The surface this nanobody covered was a patch of short strands and loops with a little helix at its edge, where acidic side chains lay beside exposed backbone and a few hydrophobic residues. It belonged to a DUF2513 domain-containing protein from Pseudomonas. All the structures and binding outcomes here came from computation, not measurement.

Our target was this sequence: MQRDMDLMRLVVLEVEKDHQGPNDLVSYEDFESDMVIDGFTPAQVEYHLKLAVQSRLFDMPRNAGGLYIFSGLTPSGHDFADSVRDEKIWKMTKEGALKAGGFTFELLGQLAKGLVKQQIEKRTGVTL

The starting nanobody was this one: QVQLVESGGGLVRPGGSLRLSCAASGSSISFYQLGWYRQAPGKQRELVARIIGETFTEYADSVKGRFTISRDNAKNAVYLQMNSLKPEDTAVYYCNARHRSKGADQYWGQGTQVTVSS

The predicted pose of the binder on its target:
Amino acid sequence: MQRDMDLMRLVVLEVEKDHQGPNDLVSYEDFESDMVIDGFTPAQVEYHLKLAVQSRLFDMPRNAGGLYIFSGLTPSGHDFADSVRDEKIWKMTKEGALKAGGFTFELLGQLAKGLVKQQIEKRTGVTL
Amino acid sequence: QVQLVESGGGLVRPGGSLRLSCAASGSSISFYQLGWYRQAPGKQRELVARIIGETFTEYADSVKGRFTISRDNAKNAVYLQMNSLKPEDTAVYYCNARHRSKGADQYWGQGTQVTVSS
């Protein structure tokens, strides 16, 4: 199953949205209902959720017989979510990664940070 | 849209047992993470036990080995079996239902008093 960069983004943002407080757990079991993302199959969504776990974007990941449980996002997961939440920044980050010949979360984070810095400097006139 | 009603509280001597019940209506508990919380006077509400799905359970360190949470989806109910009760277990106990993936969808019961005293 091929990794889709748009789906990685959407999965992480959905978990962030579902997690409501510091002591809450989020859980996903039935991908026909628990996390449904337009344009992607339940199998694709589950696969990308697993990739995000392996990339350490979710805090205290647990699996109990196909039930995925998280304590929310890790600091790295939050940094990723913050970097990709803006649709314009995401489009530019994705284009930059494709021109660089591929994707890693490290490269993606570096590109997004650079683009966010550029936008802040443009909007405020402050050199960072 | 989920109503939760606790029962089974009361006065018990140290070393005794109680079983709390939480009856749910309005929706199936199968869609929810279920938990028991407690609040003693002058203290913050704390998690006692939660059950997610059929088998994942989590307990406060202070109650591990003494308390057991369970669910019965057919009866739309959740239970807390409390054994070897201690005075420090004295509190109001609340049932909680939180949607398993939509964290903002959460409901509380009105509570049941548990008093452990000589």
């Amino acid at each position: 199953m091929q990794r889709d960069m748009d789906l990685m983004r959407l999965v992480v943002l959905e978990v962030e949205k579902d997690h409501q407080g510091p002591n809450d757990l989020v859980s996903y079991e039935d991908f026909e209902s628990d996390m449904v993302i337009d344009g992607f199959t339940p199998a694709q969504v589950e696969y990308h959720l697993k990739l995000a776990v392996q990339s350490r974007l979710f805090d205290m990941p647990r699996n109990a017989g196909g039930l995925y449980i998280f304590s929310g996002l890790t600091p790295s997961g939050h940094d990723f979510a913050d970097s990709v939440r803006d649709e314009k920044i995401w489009k530019m980050t994705k284009e930059g990664a494709l021109k660089a010949g591929g994707f890693t979360f490290e490269l993606l984070g570096q590109l997004a940070k650079g683009l966010v810095k550029q936008q802040i400097e443009k909007r405020t006139g402050v050199t960072l | 849209q989920v109503q939760l009603v606790e029962s089974g509280g009361g006065l018990v001597r140290p070393g005794g047992s109680l079983r709390l019940s939480c009856a749910a209506s309005g929706s199936s508990i199968s869609f929810y993470q279920l938990g028991w919380y407690r609040q003693a006077p002058g203290k913050q509400r704390e998690l006692v036990a939660r059950i997610i799905g059929e088998t994942f359970t989590e307990y406060a360190d202070s109650v591990k080995g003494r308390f057991t949470i369970s669910r019965d989806n057919a009866k739309n109910a959740v239970y807390l079996q409390m054994n070897s009760l201690k005075p420090e277990d004295t509190a109001v106990y609340y049932c909680n239902a939180r949607h398993r993936s939509k964290g903002a969808d959460q409901y509380w019961g009105q509570g049941t008093q548990v008093t452990v005293s000589s």

We'll number each chain sequentially, without an antibody scheme. Every substitution was made in the binder, and each trial was built on and compared with the reference, the best design up to then.

We began in CDR3 with Gly103Asn. The glycine had made a backbone hydrogen bond to the target's Asp18. Of the two designs, the variant was the better predicted binder, and it became the reference. Asparagine kept that bond, packed against the target's Gln20 and Val26, and hydrogen-bonded to the backbone of Leu25, so its amide probably reached partners that glycine could not.

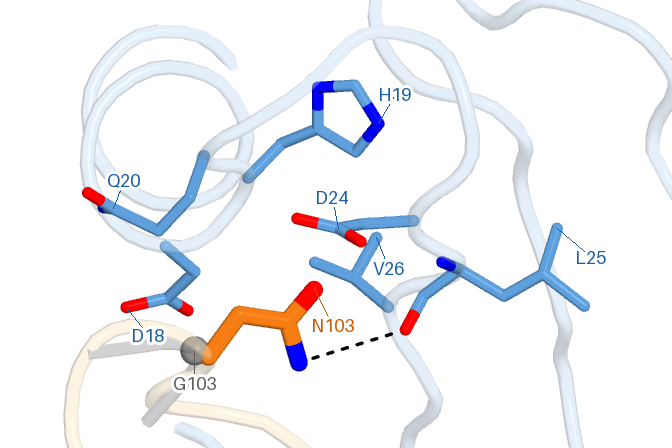
Gly103Asn near the target's Asp18, Gln20, Leu25 and Val26, with the old residue gray, the new one orange and the target blue. Only one of the repeated predictions is pictured each time, with dashes for its possible hydrogen bonds; the description keeps to bonds found in a majority of the models.

Next came Arg98Lys, at a CDR3 residue salt-bridged to the target's Asp24. With lysine introduced, predicted affinity fell, and we kept the reference. The bridge survived, while the binder's Asn103 lost touch with the target's Val26. Perhaps the loop shifted, but the contacts explained little.

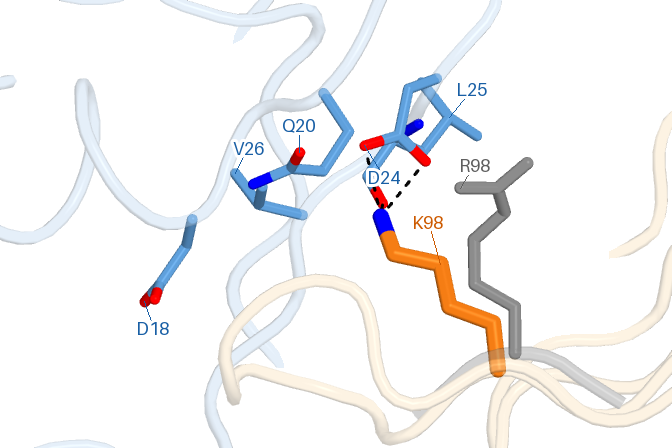
Arg98Lys beside the target's Asp24 and Val26.

Then we looked at Arg100Ser + Asn103Leu + Ala104Ser. Arg100 had hydrogen-bonded to the target's Ser27 and formed salt bridges with Glu29 and Asp34; Asn103 had held Asp18 and Leu25, and Ala104 had rested on Gln20. The prediction was sharply reduced binding. Ser100 retained only Ser27, Leu103 merely leaned on Asp24, and Ser104 found no steady partner. Losing polar anchors together was the likely cost.

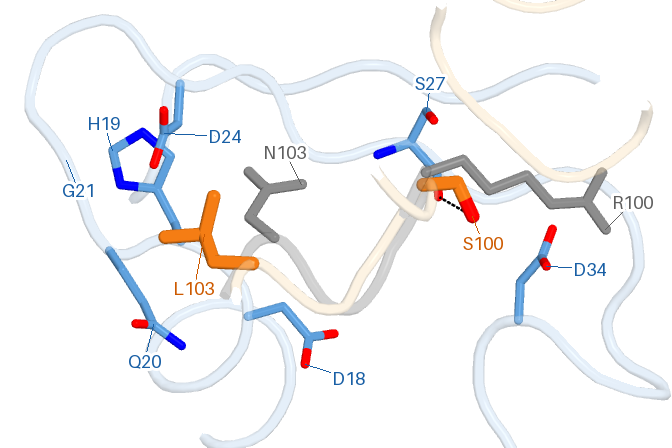
Arg100Ser + Asn103Leu with the target's Asp18, Asp24, Ser27 and Asp34.

Ile52Leu + Ala104Ser involved that same alanine and a CDR2 isoleucine lying against the target's Leu25, Leu67 and Ile69. This variant was expected to surpass the reference, and both substitutions went forward. Leu52 kept Leu25 and Ile69, Ser104 still met Gln20, and the binder's Gln33 lost its bond to the target's Ser27. Nothing there accounted for the gain.

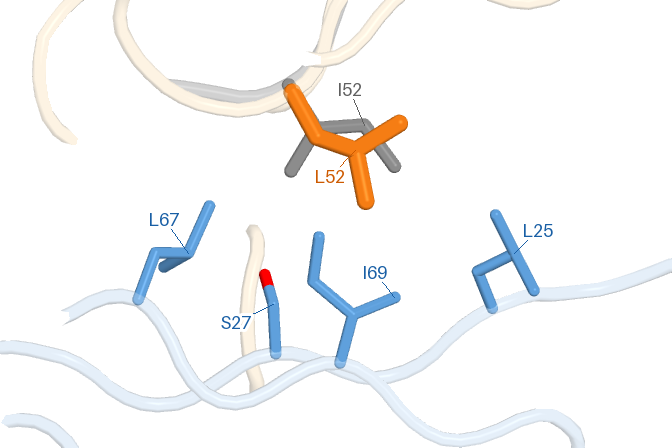
Ile52Leu against the target's Leu25, Leu67 and Ile69.

Leu52Asn + Gly53Ser + Arg98His replaced that leucine, a glycine grazing the target's Leu67, and the arginine paired with Asp24. Here the reference was by far the better predicted binder. The variant could not be placed reliably on the target. A polar amide on a hydrophobic patch and a mostly neutral histidine beside an acid were both plausible causes.

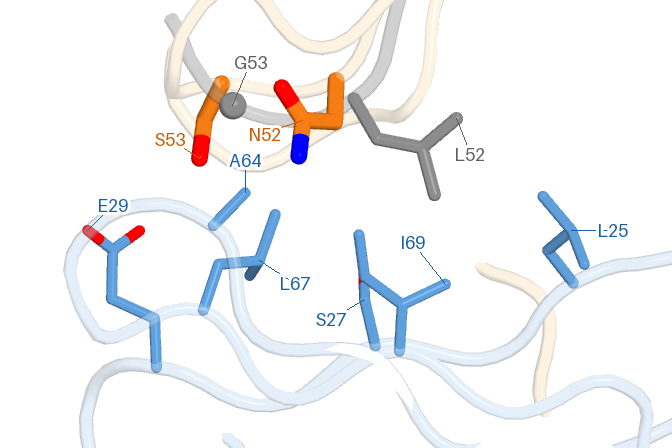
Leu52Asn + Gly53Ser, laid onto the earlier pose, near the target's Leu25, Leu67 and Ile69.

With Arg100Ser + Ser101Ala + Asn103Gln, we changed the two CDR3 residues met earlier and a serine that touched the target's Tyr28 and bonded to the backbone of Asp34. Predicted affinity dropped steeply, and no trustworthy complex emerged. Removing a charge and a hydroxyl while lengthening the amide may have loosened the whole loop.

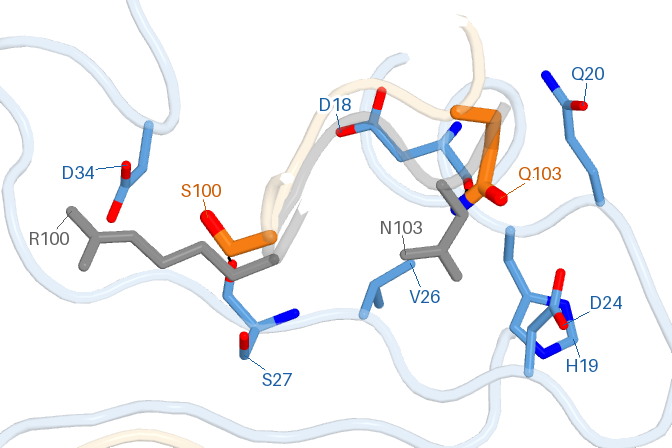
Arg100Ser + Asn103Gln near the target's Asp18, Ser27 and Asp34.

We turned to Gly53Asp + Arg100Lys, at the glycine near the target's Leu67 and the arginine bridging Glu29 and Asp34. The computed verdict was much weaker binding, again with an uncertain placement. An added acid may have suited this acidic surface poorly, or lysine may have failed to mimic arginine; the trial could not distinguish them.

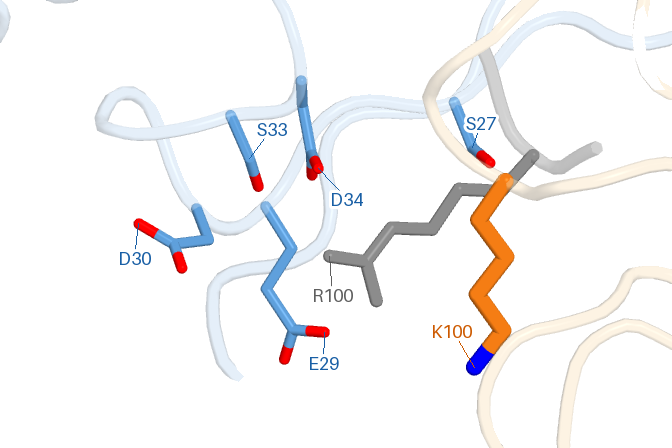
Arg100Lys near the target's Glu29 and Asp34.

Lys102Arg changed a CDR3 lysine that formed salt bridges with the target's Glu14 and Asp18 and bonded to the backbone of Asp34. The variant was expected to roughly equal the reference, which stayed. Arginine only brushed the target's Asp18, Ser33 and Asp34, suggesting that positive charge nearby mattered more than those particular bridges.

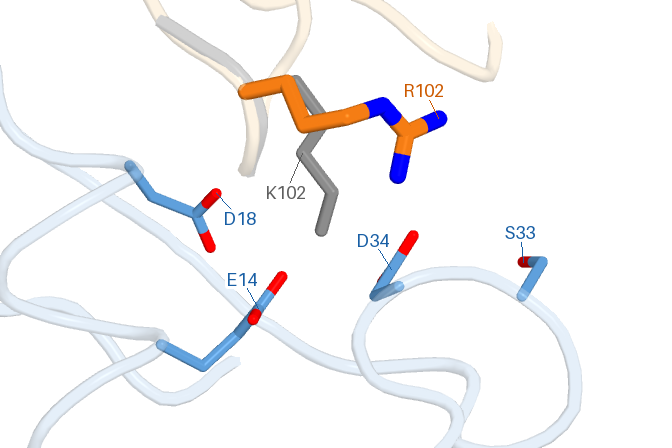
Lys102Arg among the target's Glu14, Asp18, Ser33 and Asp34.

Asn103Pro + Ser104Gly replaced the asparagine bonded to the target's Asp18 and Leu25, and the serine on Gln20. Between the two designs, the prediction strongly favored the reference. Proline packed on Asp18 and Gln20 without hydrogen bonding, and glycine made no lasting contact. Proline lacks a backbone NH, which probably hurt here, and bonds gained elsewhere did not compensate.

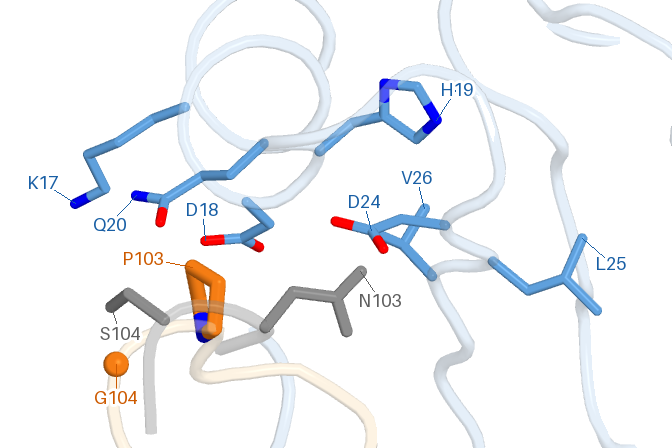
Asn103Pro + Ser104Gly beside the target's Asp18, Gln20 and Leu25.

Arg98Lys + Ser101Asn revisited the partner of the target's Asp24 and the serine between Tyr28 and Asp34. With these introduced, predicted affinity rose, giving us a new reference. Lys98 bridged and packed on Asp24, while Asn101 kept Tyr28 and hydrogen-bonded to Asp34 and the backbone of Ser27. Since Arg98Lys alone had lost ground, the asparagine was the likelier contributor, although the background had also changed.

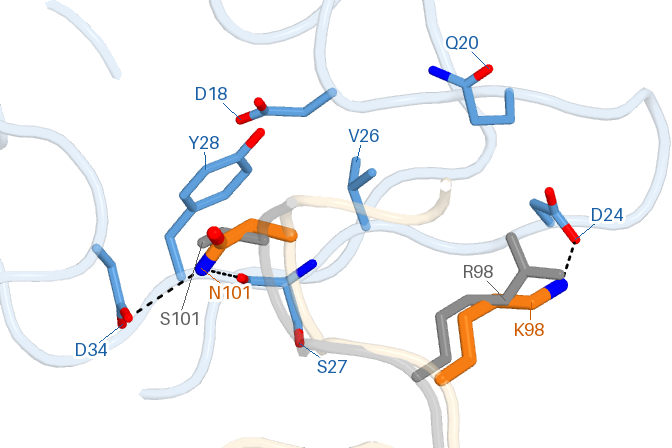
Arg98Lys + Ser101Asn with the target's Asp24, Ser27, Tyr28 and Asp34.

In CDR2 we examined Arg50Lys + Leu52His. Both original residues had packed on the target's Leu25, with the arginine also bonding to the backbone of Asn23 and the leucine reaching Ile69. The call was a large loss of predicted binding. Lys50 hardly reached Asn23, His52 kept only Leu25, and the binder's Glu58 lost its bridge to the target's Arg62. CDR2 apparently sat less snugly.

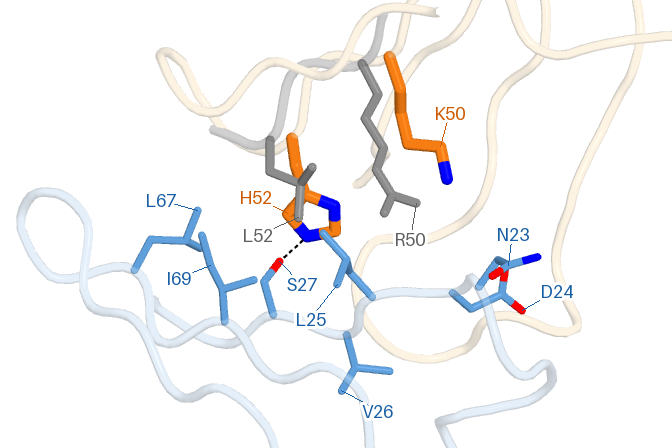
Arg50Lys + Leu52His near the target's Asn23, Leu25 and Ile69.

Thr55Leu + Ser104Tyr enlarged a CDR2 threonine skimming the target's Ala64 and the serine on Gln20. This variant was expected to fall short of the reference. Leu55 only skimmed the target's Gly65, and Tyr104 stayed on Gln20. The extra bulk seemed to buy little, though the contacts left the decline unexplained.

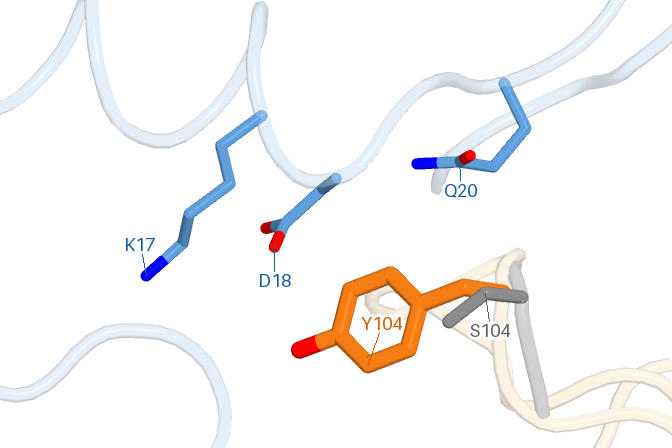
Ser104Tyr beside the target's Gln20.

Arg50Leu + Gly53Ser altered the arginine on the target's Asn23 and Leu25, and the glycine by Leu67. The better predicted binder was the reference. Leu50 scarcely met Leu25, and Ser53 just grazed Ala64 and Leu67. The missing hydrogen bond to Asn23 may have mattered, as it was also absent with lysine.

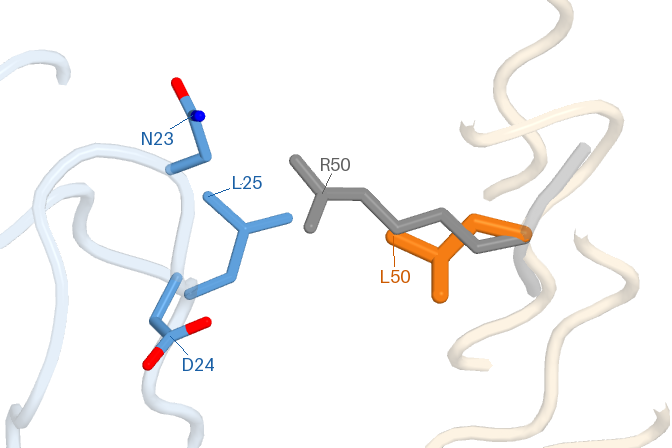
Arg50Leu near the target's Asn23 and Leu25.

Arg100Ser + Asn103Tyr exchanged the arginine on the target's Ser27, Glu29 and Asp34, and the asparagine bonded to Asp18 and Leu25. Modelled affinity fell a long way. Serine held Ser27 without reaching the acids, tyrosine made only glancing contact with Asp18, and neighboring CDR3 contacts disappeared. Probably one side chain was too short and the other too bulky.

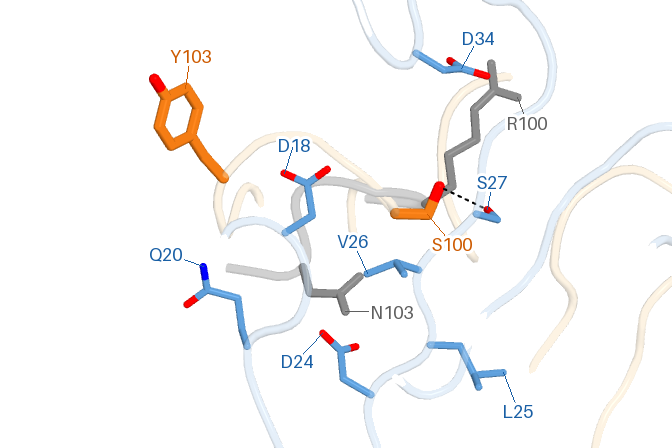
Arg100Ser + Asn103Tyr with the target's Asp18, Leu25, Ser27 and Asp34.

Then we considered Phe31Lys + Lys98Gln + Arg100Met. The CDR1 phenylalanine had no stable partner, whereas Lys98 bridged to the target's Asp24, and Arg100 to Glu29 and Asp34. The prediction was enhanced binding, so all three were carried forward. Lys31 bonded to the target's Ser33 and bridged to Asp34, and Gln98 hydrogen-bonded to Asp24. Met100 kept the backbone bond to Ser27 and packed against Ser27, Tyr28 and Asp34. Lys31 seemed to have taken over part of the arginine's electrostatic role.

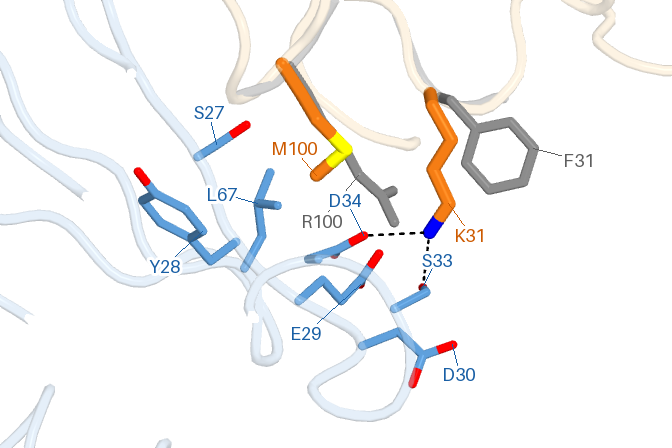
Phe31Lys + Arg100Met near the target's Ser27, Tyr28, Ser33 and Asp34.

Lys31Leu changed only that lysine, the partner of the target's Ser33 and Asp34. The variant was expected to fall far short of the reference, and it yielded no dependable binding arrangement. Leucine offers neither charge nor side-chain hydrogen bonds, so this supported a real role for Lys31 in the modelled interface.

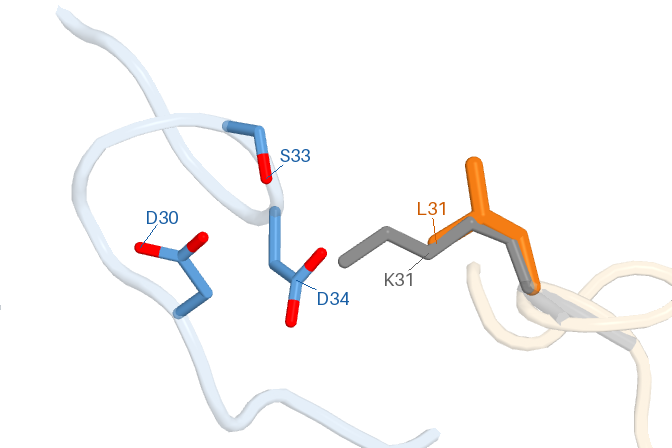
Lys31Leu, laid onto the earlier pose, beside the target's Ser33 and Asp34.

Gly53Ser + Phe56Leu + Asn103His replaced the glycine by the target's Leu67, a CDR2 phenylalanine covering Arg62, Ala64 and Ile69, and the asparagine nestled against Asp18, His19 and Gln20. Of the two designs, the reference was much the stronger predicted binder. The variant's position was unresolved, leaving lost aromatic packing and disrupted hydrogen bonding as possible reasons.

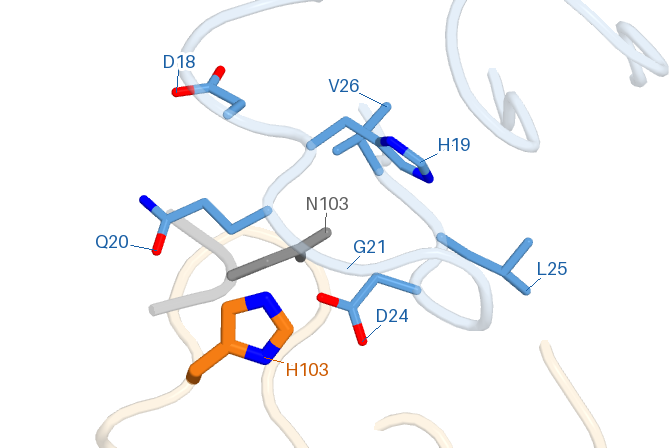
Asn103His near the target's Asp18, His19, Gln20 and Leu25.

The best design overall therefore carried Phe31Lys + Ile52Leu + Arg98Gln + Arg100Met + Ser101Asn + Gly103Asn + Ala104Ser. It was predicted to bind far better than the starting nanobody, with a confidently modelled interface.

Its sequence was: QVQLVESGGGLVRPGGSLRLSCAASGSSISKYQLGWYRQAPGKQRELVARILGETFTEYADSVKGRFTISRDNAKNAVYLQMNSLKPEDTAVYYCNAQHMNKNSDQYWGQGTQVTVSS

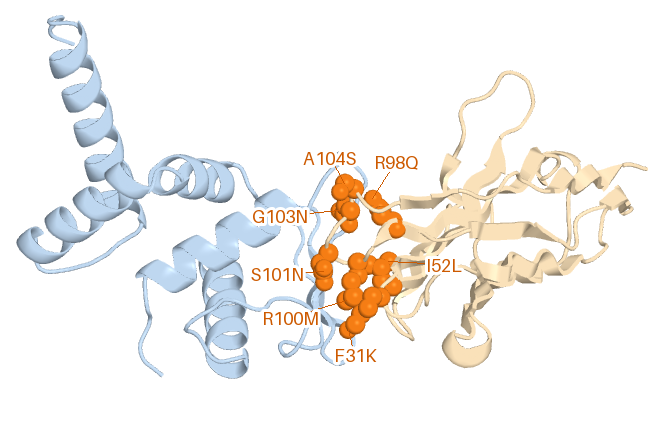
The final complex, with the target pale blue, the binder pale orange and the side chains that differ from the start as orange spheres.

So what did this target want? The predictions favored a positive charge facing its Asp34, supplied by the binder's Lys31 once position 100 was methionine. In CDR3 they favored a hydrogen-bonding partner for the target's Asp24 at 98, a long side chain at 100 with its backbone paired to Ser27, and asparagines at 101 and 103, the latter tying together the target's Asp18 and Leu25. Position 102 accepted lysine or arginine.

In CDR2, the favored designs kept Arg50 on the target's Asn23 backbone, with Leu52 and Phe56 covering the hydrophobic patch around Leu25 and Ile69. The clearest thing to avoid was losing the charge at 31 without Arg100 present. The predictions also disfavored polar residues at 52, serine at 100, and replacing Arg50, Gly53 or Asn103, although those warnings all came from combined substitutions.